Editing a Minibinder Against an FHA Domain-Containing Protein

The target is an FHA domain-containing protein from Thermocladium: MSSGETIDAKNLRDETRRAEEKGGKIVITFVEIPLDSIKSTKVEIDPDIMEEITIGRAPDNMVVVPDMTVSRHHAVLSIGERGEMILKDLSSKNGTYMMINGAFSKIEKQEVYDGALIKLGLYTIIKINRQPRATPP

The starting binder is: MVLFSFDPSVYGGVDEKLELLDSGNFLFIVTDKNGNVHTKEVKPKKSPKKSFKKTFKLFKKFVKKFQ

Computed backbone of the complex, before any changes:
Amino acid sequence: MSSGETIDAKNLRDETRRAEEKGGKIVITFVEIPLDSIKSTKVEIDPDIMEEITIGRAPDNMVVVPDMTVSRHHAVLSIGERGEMILKDLSSKNGTYMMINGAFSKIEKQEVYDGALIKLGLYTIIKINRQPRATPP
Amino acid sequence: MVLFSFDPSVYGGVDEKLELLDSGNFLFIVTDKNGNVHTKEVKPKKSPKKSFKKTFKLFKKFVKKFQ
């Protein structure tokens, strides 16, 4: 289907489809963490370039978690081509847990829903959200 | 385009931002505790996607300078 707006409409449709397939931005919020100074702060990540998000205590992680019970390289959040979020524990010492049916259940590799609560180690709880890039007026 | 941001504004920590410019270069932006803005522009070897992991390591080293 082609018209004078075909290139612009196709480009917008392709960009919208890719954003919907990958979701929007990924927002990780520190809901609970021993260092109160970063509680409620957010890390925002654009999945278009970043398909793997490393999580851990070590400073070379994309999401640095200052909690001594969290392993240096604790977990990885992977983003699939359809925007699915898959969280994988990296054989952490104290485990990775997801809120399922009102309780934290230990996971090894699990698809993460929008708004999921994740416990890392013994104390840290993060929330993982998807956020649309912008709402058209 | 902003690819990564961390803003610990509650306690005045170092603000971190990594952008992909229209040129295809990465722009590192750090706002230190005194409010001074430090930037560094890095040209990727190939595509931004293929260069991202190495660039992010360089970005974190840049941030550490102003911590």

All structures and changes in binding described here come from prediction, not experiment.

1. The variant with L3F and K60S ranks worse than the starting design, which remains the incumbent. In the binder's first strand, L3 pairs its backbone with target D46 and packs against target I49, while helix residue K60 only grazes the target. The variant has no reliable modelled pose, so the contacts cannot show which edit is responsible.

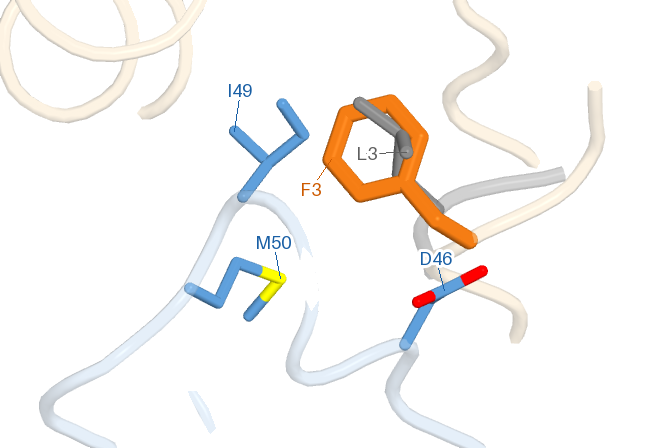
L3F overlaid on the earlier pose, with the old side chain gray, the new one orange, and target D46, I49 and M50 blue. Throughout, dashed lines are the polar contacts of just the one model drawn; the text counts only contacts that most of the models share.

2. With the loop edits P8K and V10P, the binder ranks far better, and both are carried forward. The old residues hardly reach the target, whereas K8 rests on target T41 and P10 on target V64 and P66. Binder F4 also gains target M50, and binder F6 gains target V63 and V64. Proline's rigid ring may seat the loop on this nonpolar patch, though neither edit is tested alone.

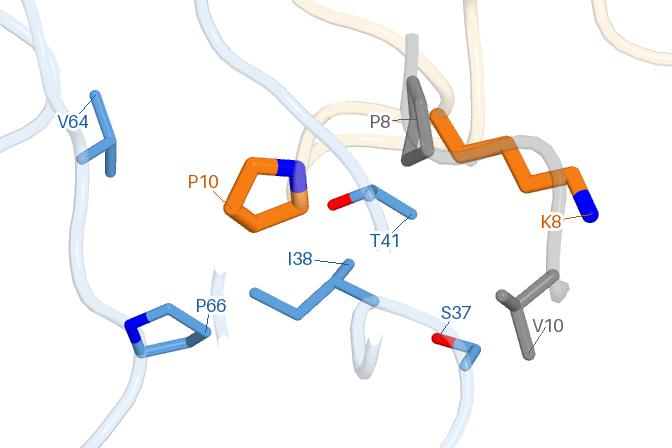
V10P and P8K near target T41, V64 and P66, with the old binder overlaid on the new pose.

3. Combining L3D with F56M is predicted to be very harmful, and no dependable pose emerges. Aspartate puts a charge where leucine met target I49 and the acidic D46, inviting repulsion. In the helix, methionine replaces an aromatic ring that covered target M62. Either change could contribute.

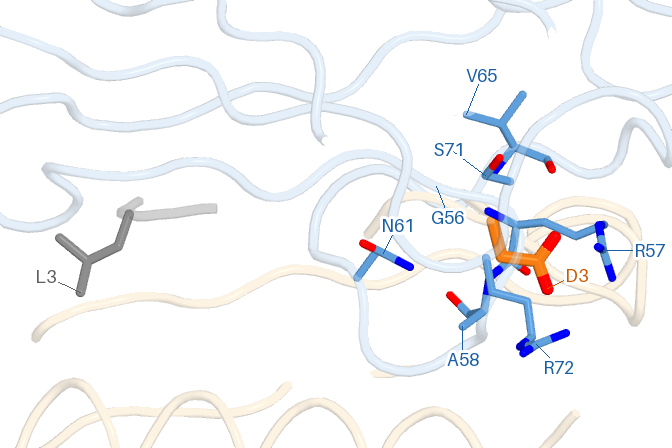
L3D overlaid on the earlier pose, with target R57, N61, V65 and R72.

4. The pair D7S and P10L ranks far lower than the incumbent. Strand position 7 loses its backbone hydrogen bond to target K42, and L10 keeps none of proline's packing against target V64 and P66. Binder Y11 also leaves target P59 and V64, suggesting that the disturbance spreads along the loop.

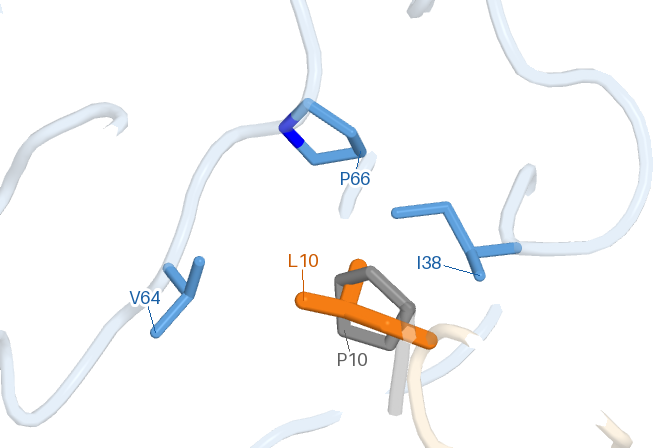
P10L beside target I38, V64 and P66.

5. Together, P10V and K60R are computed to be strongly unfavorable. R60 hydrogen-bonds to the backbone of target P59, N61 and M62, but V10 sits on target T41 instead of V64 and P66. Binder F4 loses target I45, and binder F6 loses target V63 and V64. The added polar bonds apparently cannot make up for the lost hydrophobic packing.

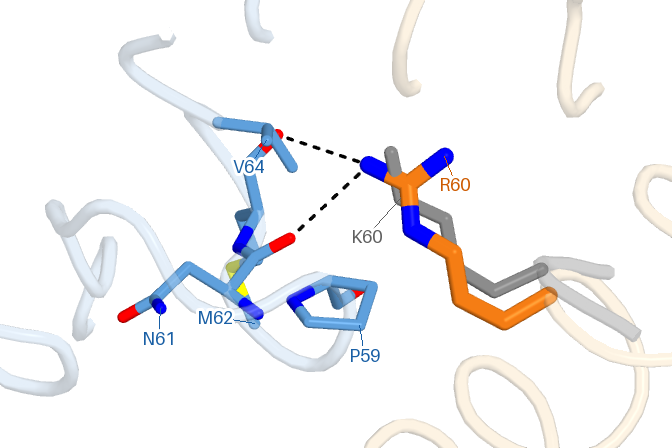
K60R with target P59, N61, M62 and V64.

6. A variant carrying M1Q and L3H ranks worse. Histidine preserves leucine's contacts with target D46 and I49, while position 1 gives up a faint touch on target D46 and binder F6 loses target V63. These small differences explain little, although the more polar histidine may be a poorer partner for the target's isoleucine.

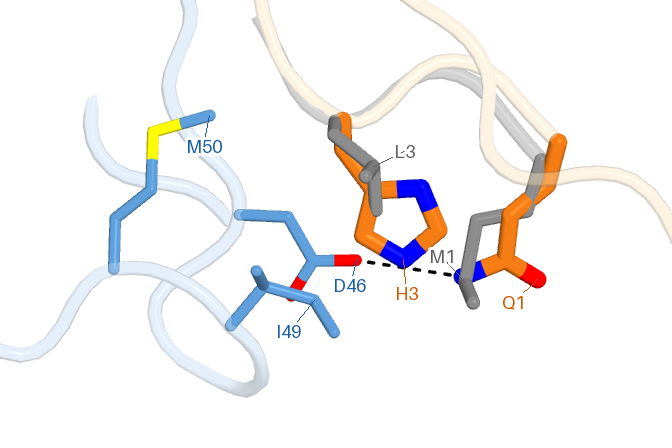
L3H and M1Q near target D46, I49 and M50.

7. The strand edits F4Y and D7K are expected to enhance affinity, and this variant becomes the incumbent. Y4 still lies against target V43, M50 and M62, losing I45 but adding a hydrogen bond to the M62 backbone. K7 lacks the earlier backbone bond to target K42, and binder Y11 gains target P66. Tyrosine plausibly helps by adding a hydroxyl while keeping the ring, but its effect is not isolated.

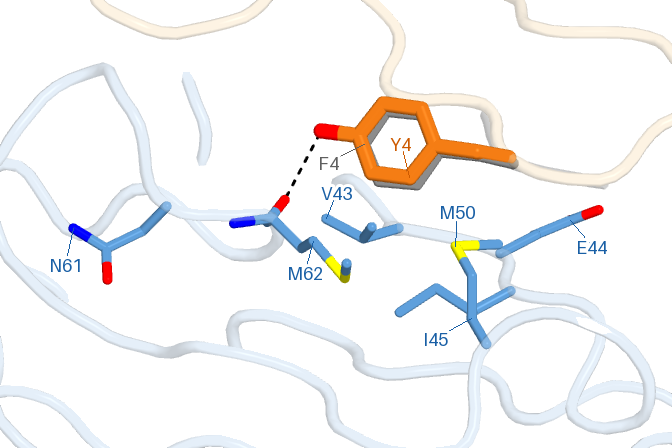
F4Y among target V43, I45, M50 and M62.

8. Introducing M1Q and S23N leaves the ranking about the same, so neither is kept. Q1 forms a hydrogen bond to target D46, and loop position 23 has no lasting target contact before or after. A bond at the end of the chain may be worth little in competition with water.

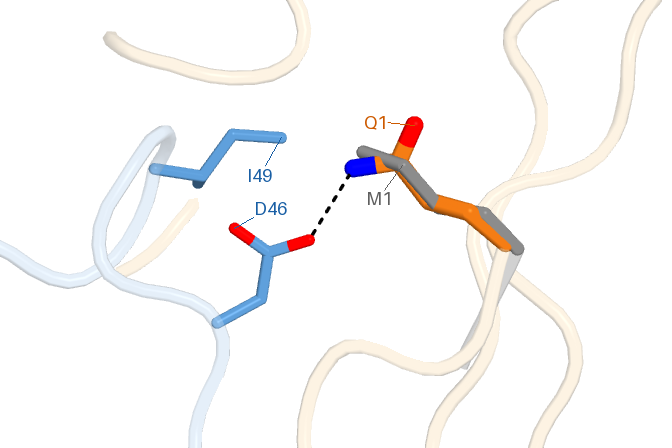
M1Q beside target D46 and I49.

9. With Y4E and F6R, the design ranks far worse and cannot be placed reliably on the target. In the incumbent, Y4 covers target V43, M50 and M62, and F6 covers target F30, V43 and V64. Charged side chains are costly to bury and probably suit this hydrophobic surface poorly.

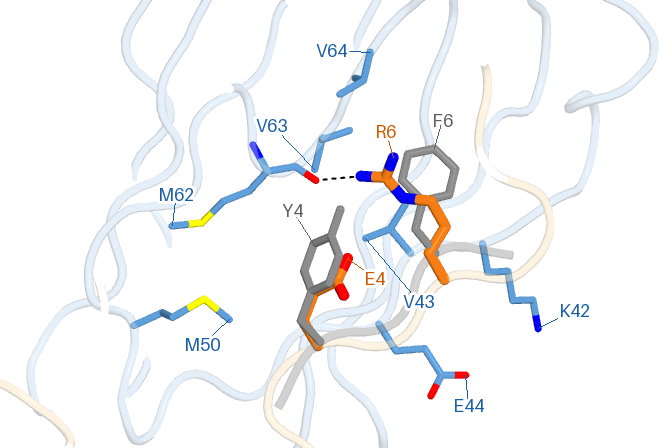
F6R and Y4E with target V43, M50, M62 and V64.

10. Pairing M1Q with P10L is expected to reduce affinity sharply. Q1 again bonds to target D46, but L10 leaves proline's site on target I38, V64 and P66. Binder Y11 loses its bond to the target R57 backbone and its packing against P59 and V64. Since M1Q appeared harmless in variant 8, losing the proline is the likelier cause.

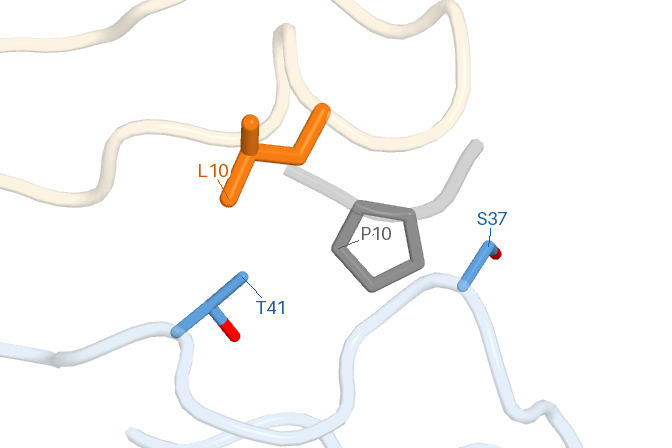
P10L near target S37 and T41, with the old binder overlaid on the new pose.

11. The variant with L18I and F52I ranks higher and takes over as incumbent. Position 18, in the second strand, makes no stable target contact with either residue. In the helix, I52 keeps target I49 and M50 but releases M62, while binder Y4 gains target I45 and binder F56 gains target M50. The smaller side chain may let its neighbors settle closer, though L18I could also act through the binder's fold.

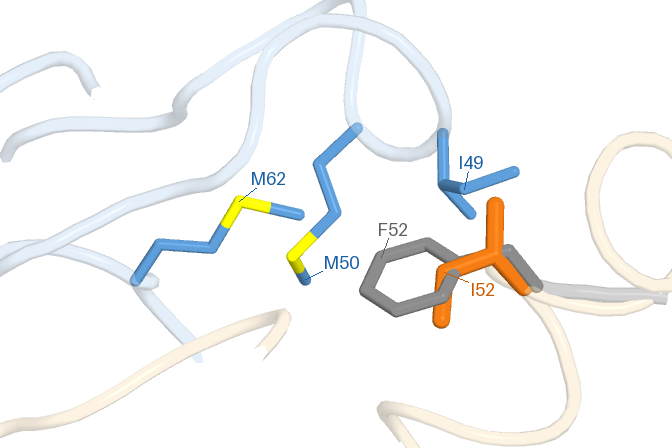
F52I against target I49, M50 and M62.

12. The edits Y4R and F6D are predicted to be severely harmful, leaving no trustworthy pose. They remove the rings that meet around target V43, along with the tyrosine that bonds to the target M62 backbone. The charges are reversed from variant 9 with a similar result, which points to a need for nonpolar packing.

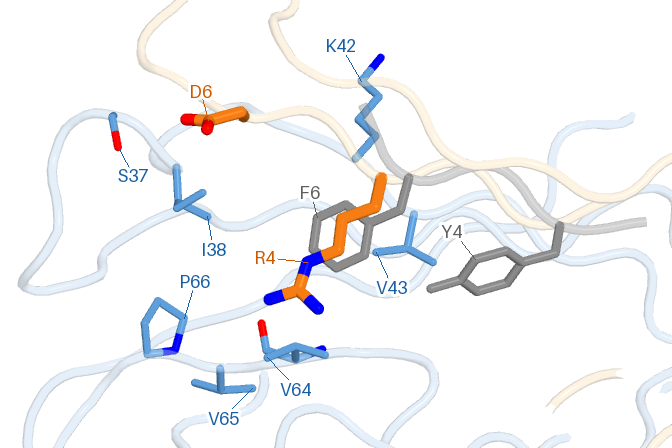
Y4R and F6D overlaid on the earlier pose, with target K42, V43, V64 and P66.

13. When Y4M accompanies Y11K, the binder ranks much lower. M4 retains target V43, I45 and M62 but loses M50 and the hydrogen bond. K11 gives up tyrosine's bond to target R57 and its packing across P59, V64 and P66. The pose shifts, and binder F6 and P10 both leave target V64. Either tyrosine, or both, may help hold the binder in place.

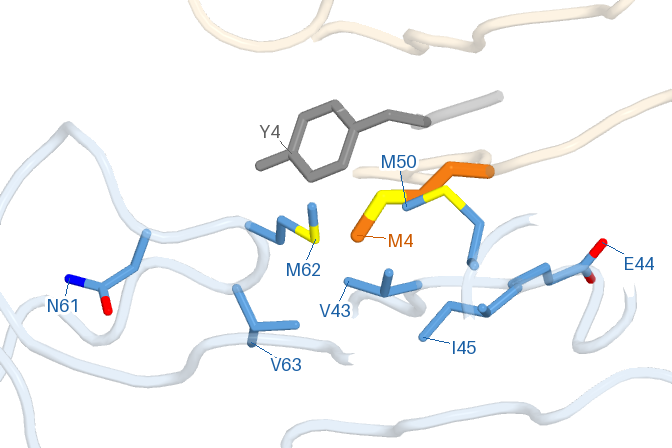
Y4M among target V43, I45, M50 and M62.

14. The combination of M1F and F56V is computed to be highly unfavorable. F1 gains packing against target D46, but V56 reaches only target M62, where phenylalanine also spanned M50 and N61. The binder shifts, its Y4 losing target I45 and its F6 and P10 losing target V64. Valine may be too short to brace the helix, although M1F could share the blame.

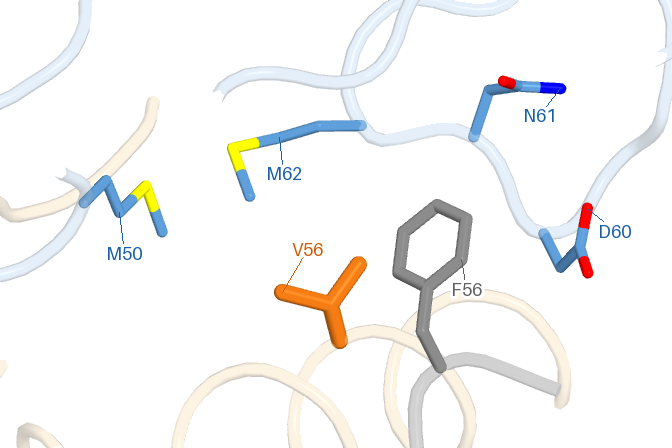
F56V with target M50, D60, N61 and M62.

15. A variant bearing K7P and I52F ranks about level with the incumbent, which stays. P7 packs against target T41 and F52 regains target M62, but binder Y4 loses target V43 and binder F56 loses target M50. The gains and losses may roughly cancel.

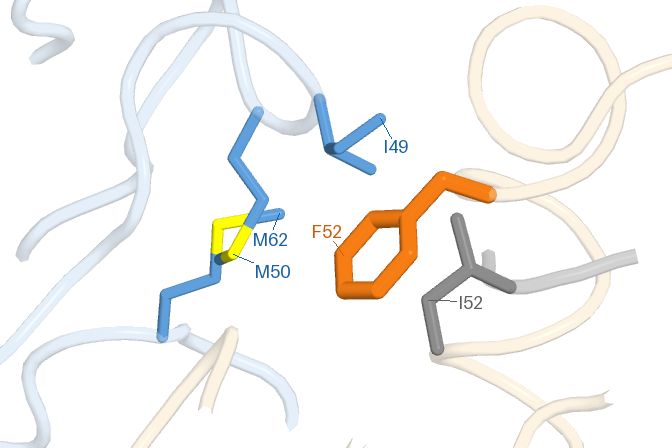
I52F beside target I49, M50 and M62.

16. Making F6A and P10W gives a design that ranks far worse. Alanine merely brushes target K42 and V43, giving up the ring's packing against F30, V43 and V64. W10 meets target I38 and T41 but misses V64 and P66, and binder Y11 loses target R57, P59 and V64. Extra bulk in the loop seems no substitute for the original fit.

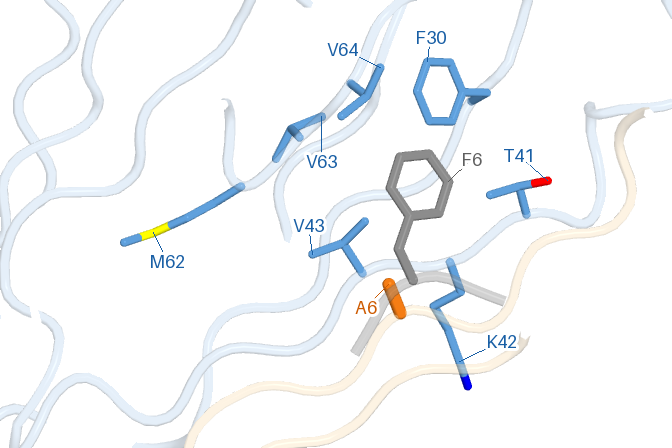
F6A with target F30, K42, V43 and V64.

17. With V14I and I52F, the variant ranks lower and is set aside. Loop position 14 makes no persistent target contact in either form. F52 again reaches target M62, while binder Y4 loses target I45 and binder F56 loses target M50. This reverses the contact gains of variant 11 and is consistent with crowding by the ring, though an effect of V14I cannot be excluded.

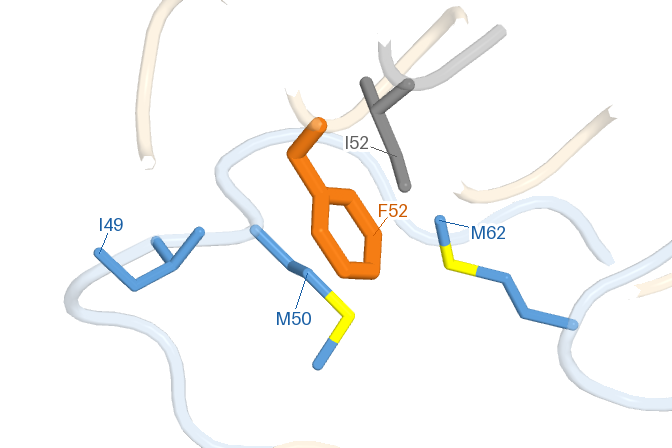
I52F near target I49, M50 and M62.

The best design is variant 11, which carries F4Y, D7K, P8K, V10P, L18I and F52I. It ranks far better than the start, and its interface is predicted with confidence. Its sequence is: MVLYSFKKSPYGGVDEKIELLDSGNFLFIVTDKNGNVHTKEVKPKKSPKKSIKKTFKLFKKFVKKFQ

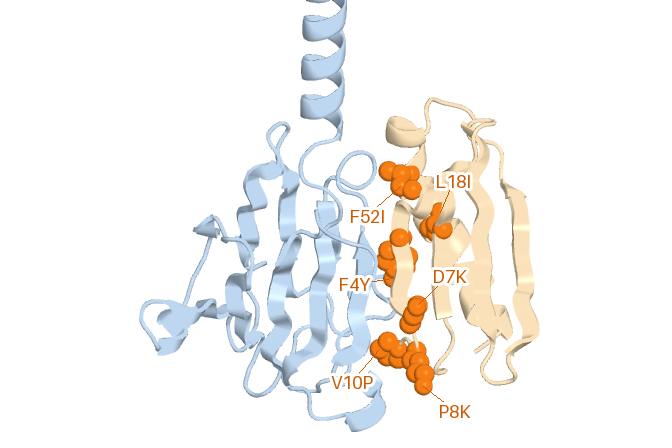
The final complex, with the target pale blue, the binder pale orange, and side chains that differ from the start as orange spheres.

The predictions favor a binder strand that pairs through L3 and S5 with the backbone of target D46 and E44. Leucine is the best residue tried at position 3. Positions 4 and 6 favor aromatic rings over the hydrophobic surface around target V43, with Y4 also bonding to the target M62 backbone. In the loop, P10 and Y11 cover target V64 and P66, and every variant that replaces this proline ranks far lower.

In the helix, the predictions favor a large ring at position 56 over target M50 and M62 and, more tentatively, a compact hydrophobic residue at 52. Binder K49 and K53 form salt bridges with target E51 and E52, though no edit tests them, and binder K60 bonds to the backbone of target P59 and N61. Allowing for the fact that edits come in pairs, the predictions argue against charges at binder positions 3, 4, 6 and 11, small side chains at 6 and 56, and hydrogen bonds gained at the expense of hydrophobic packing.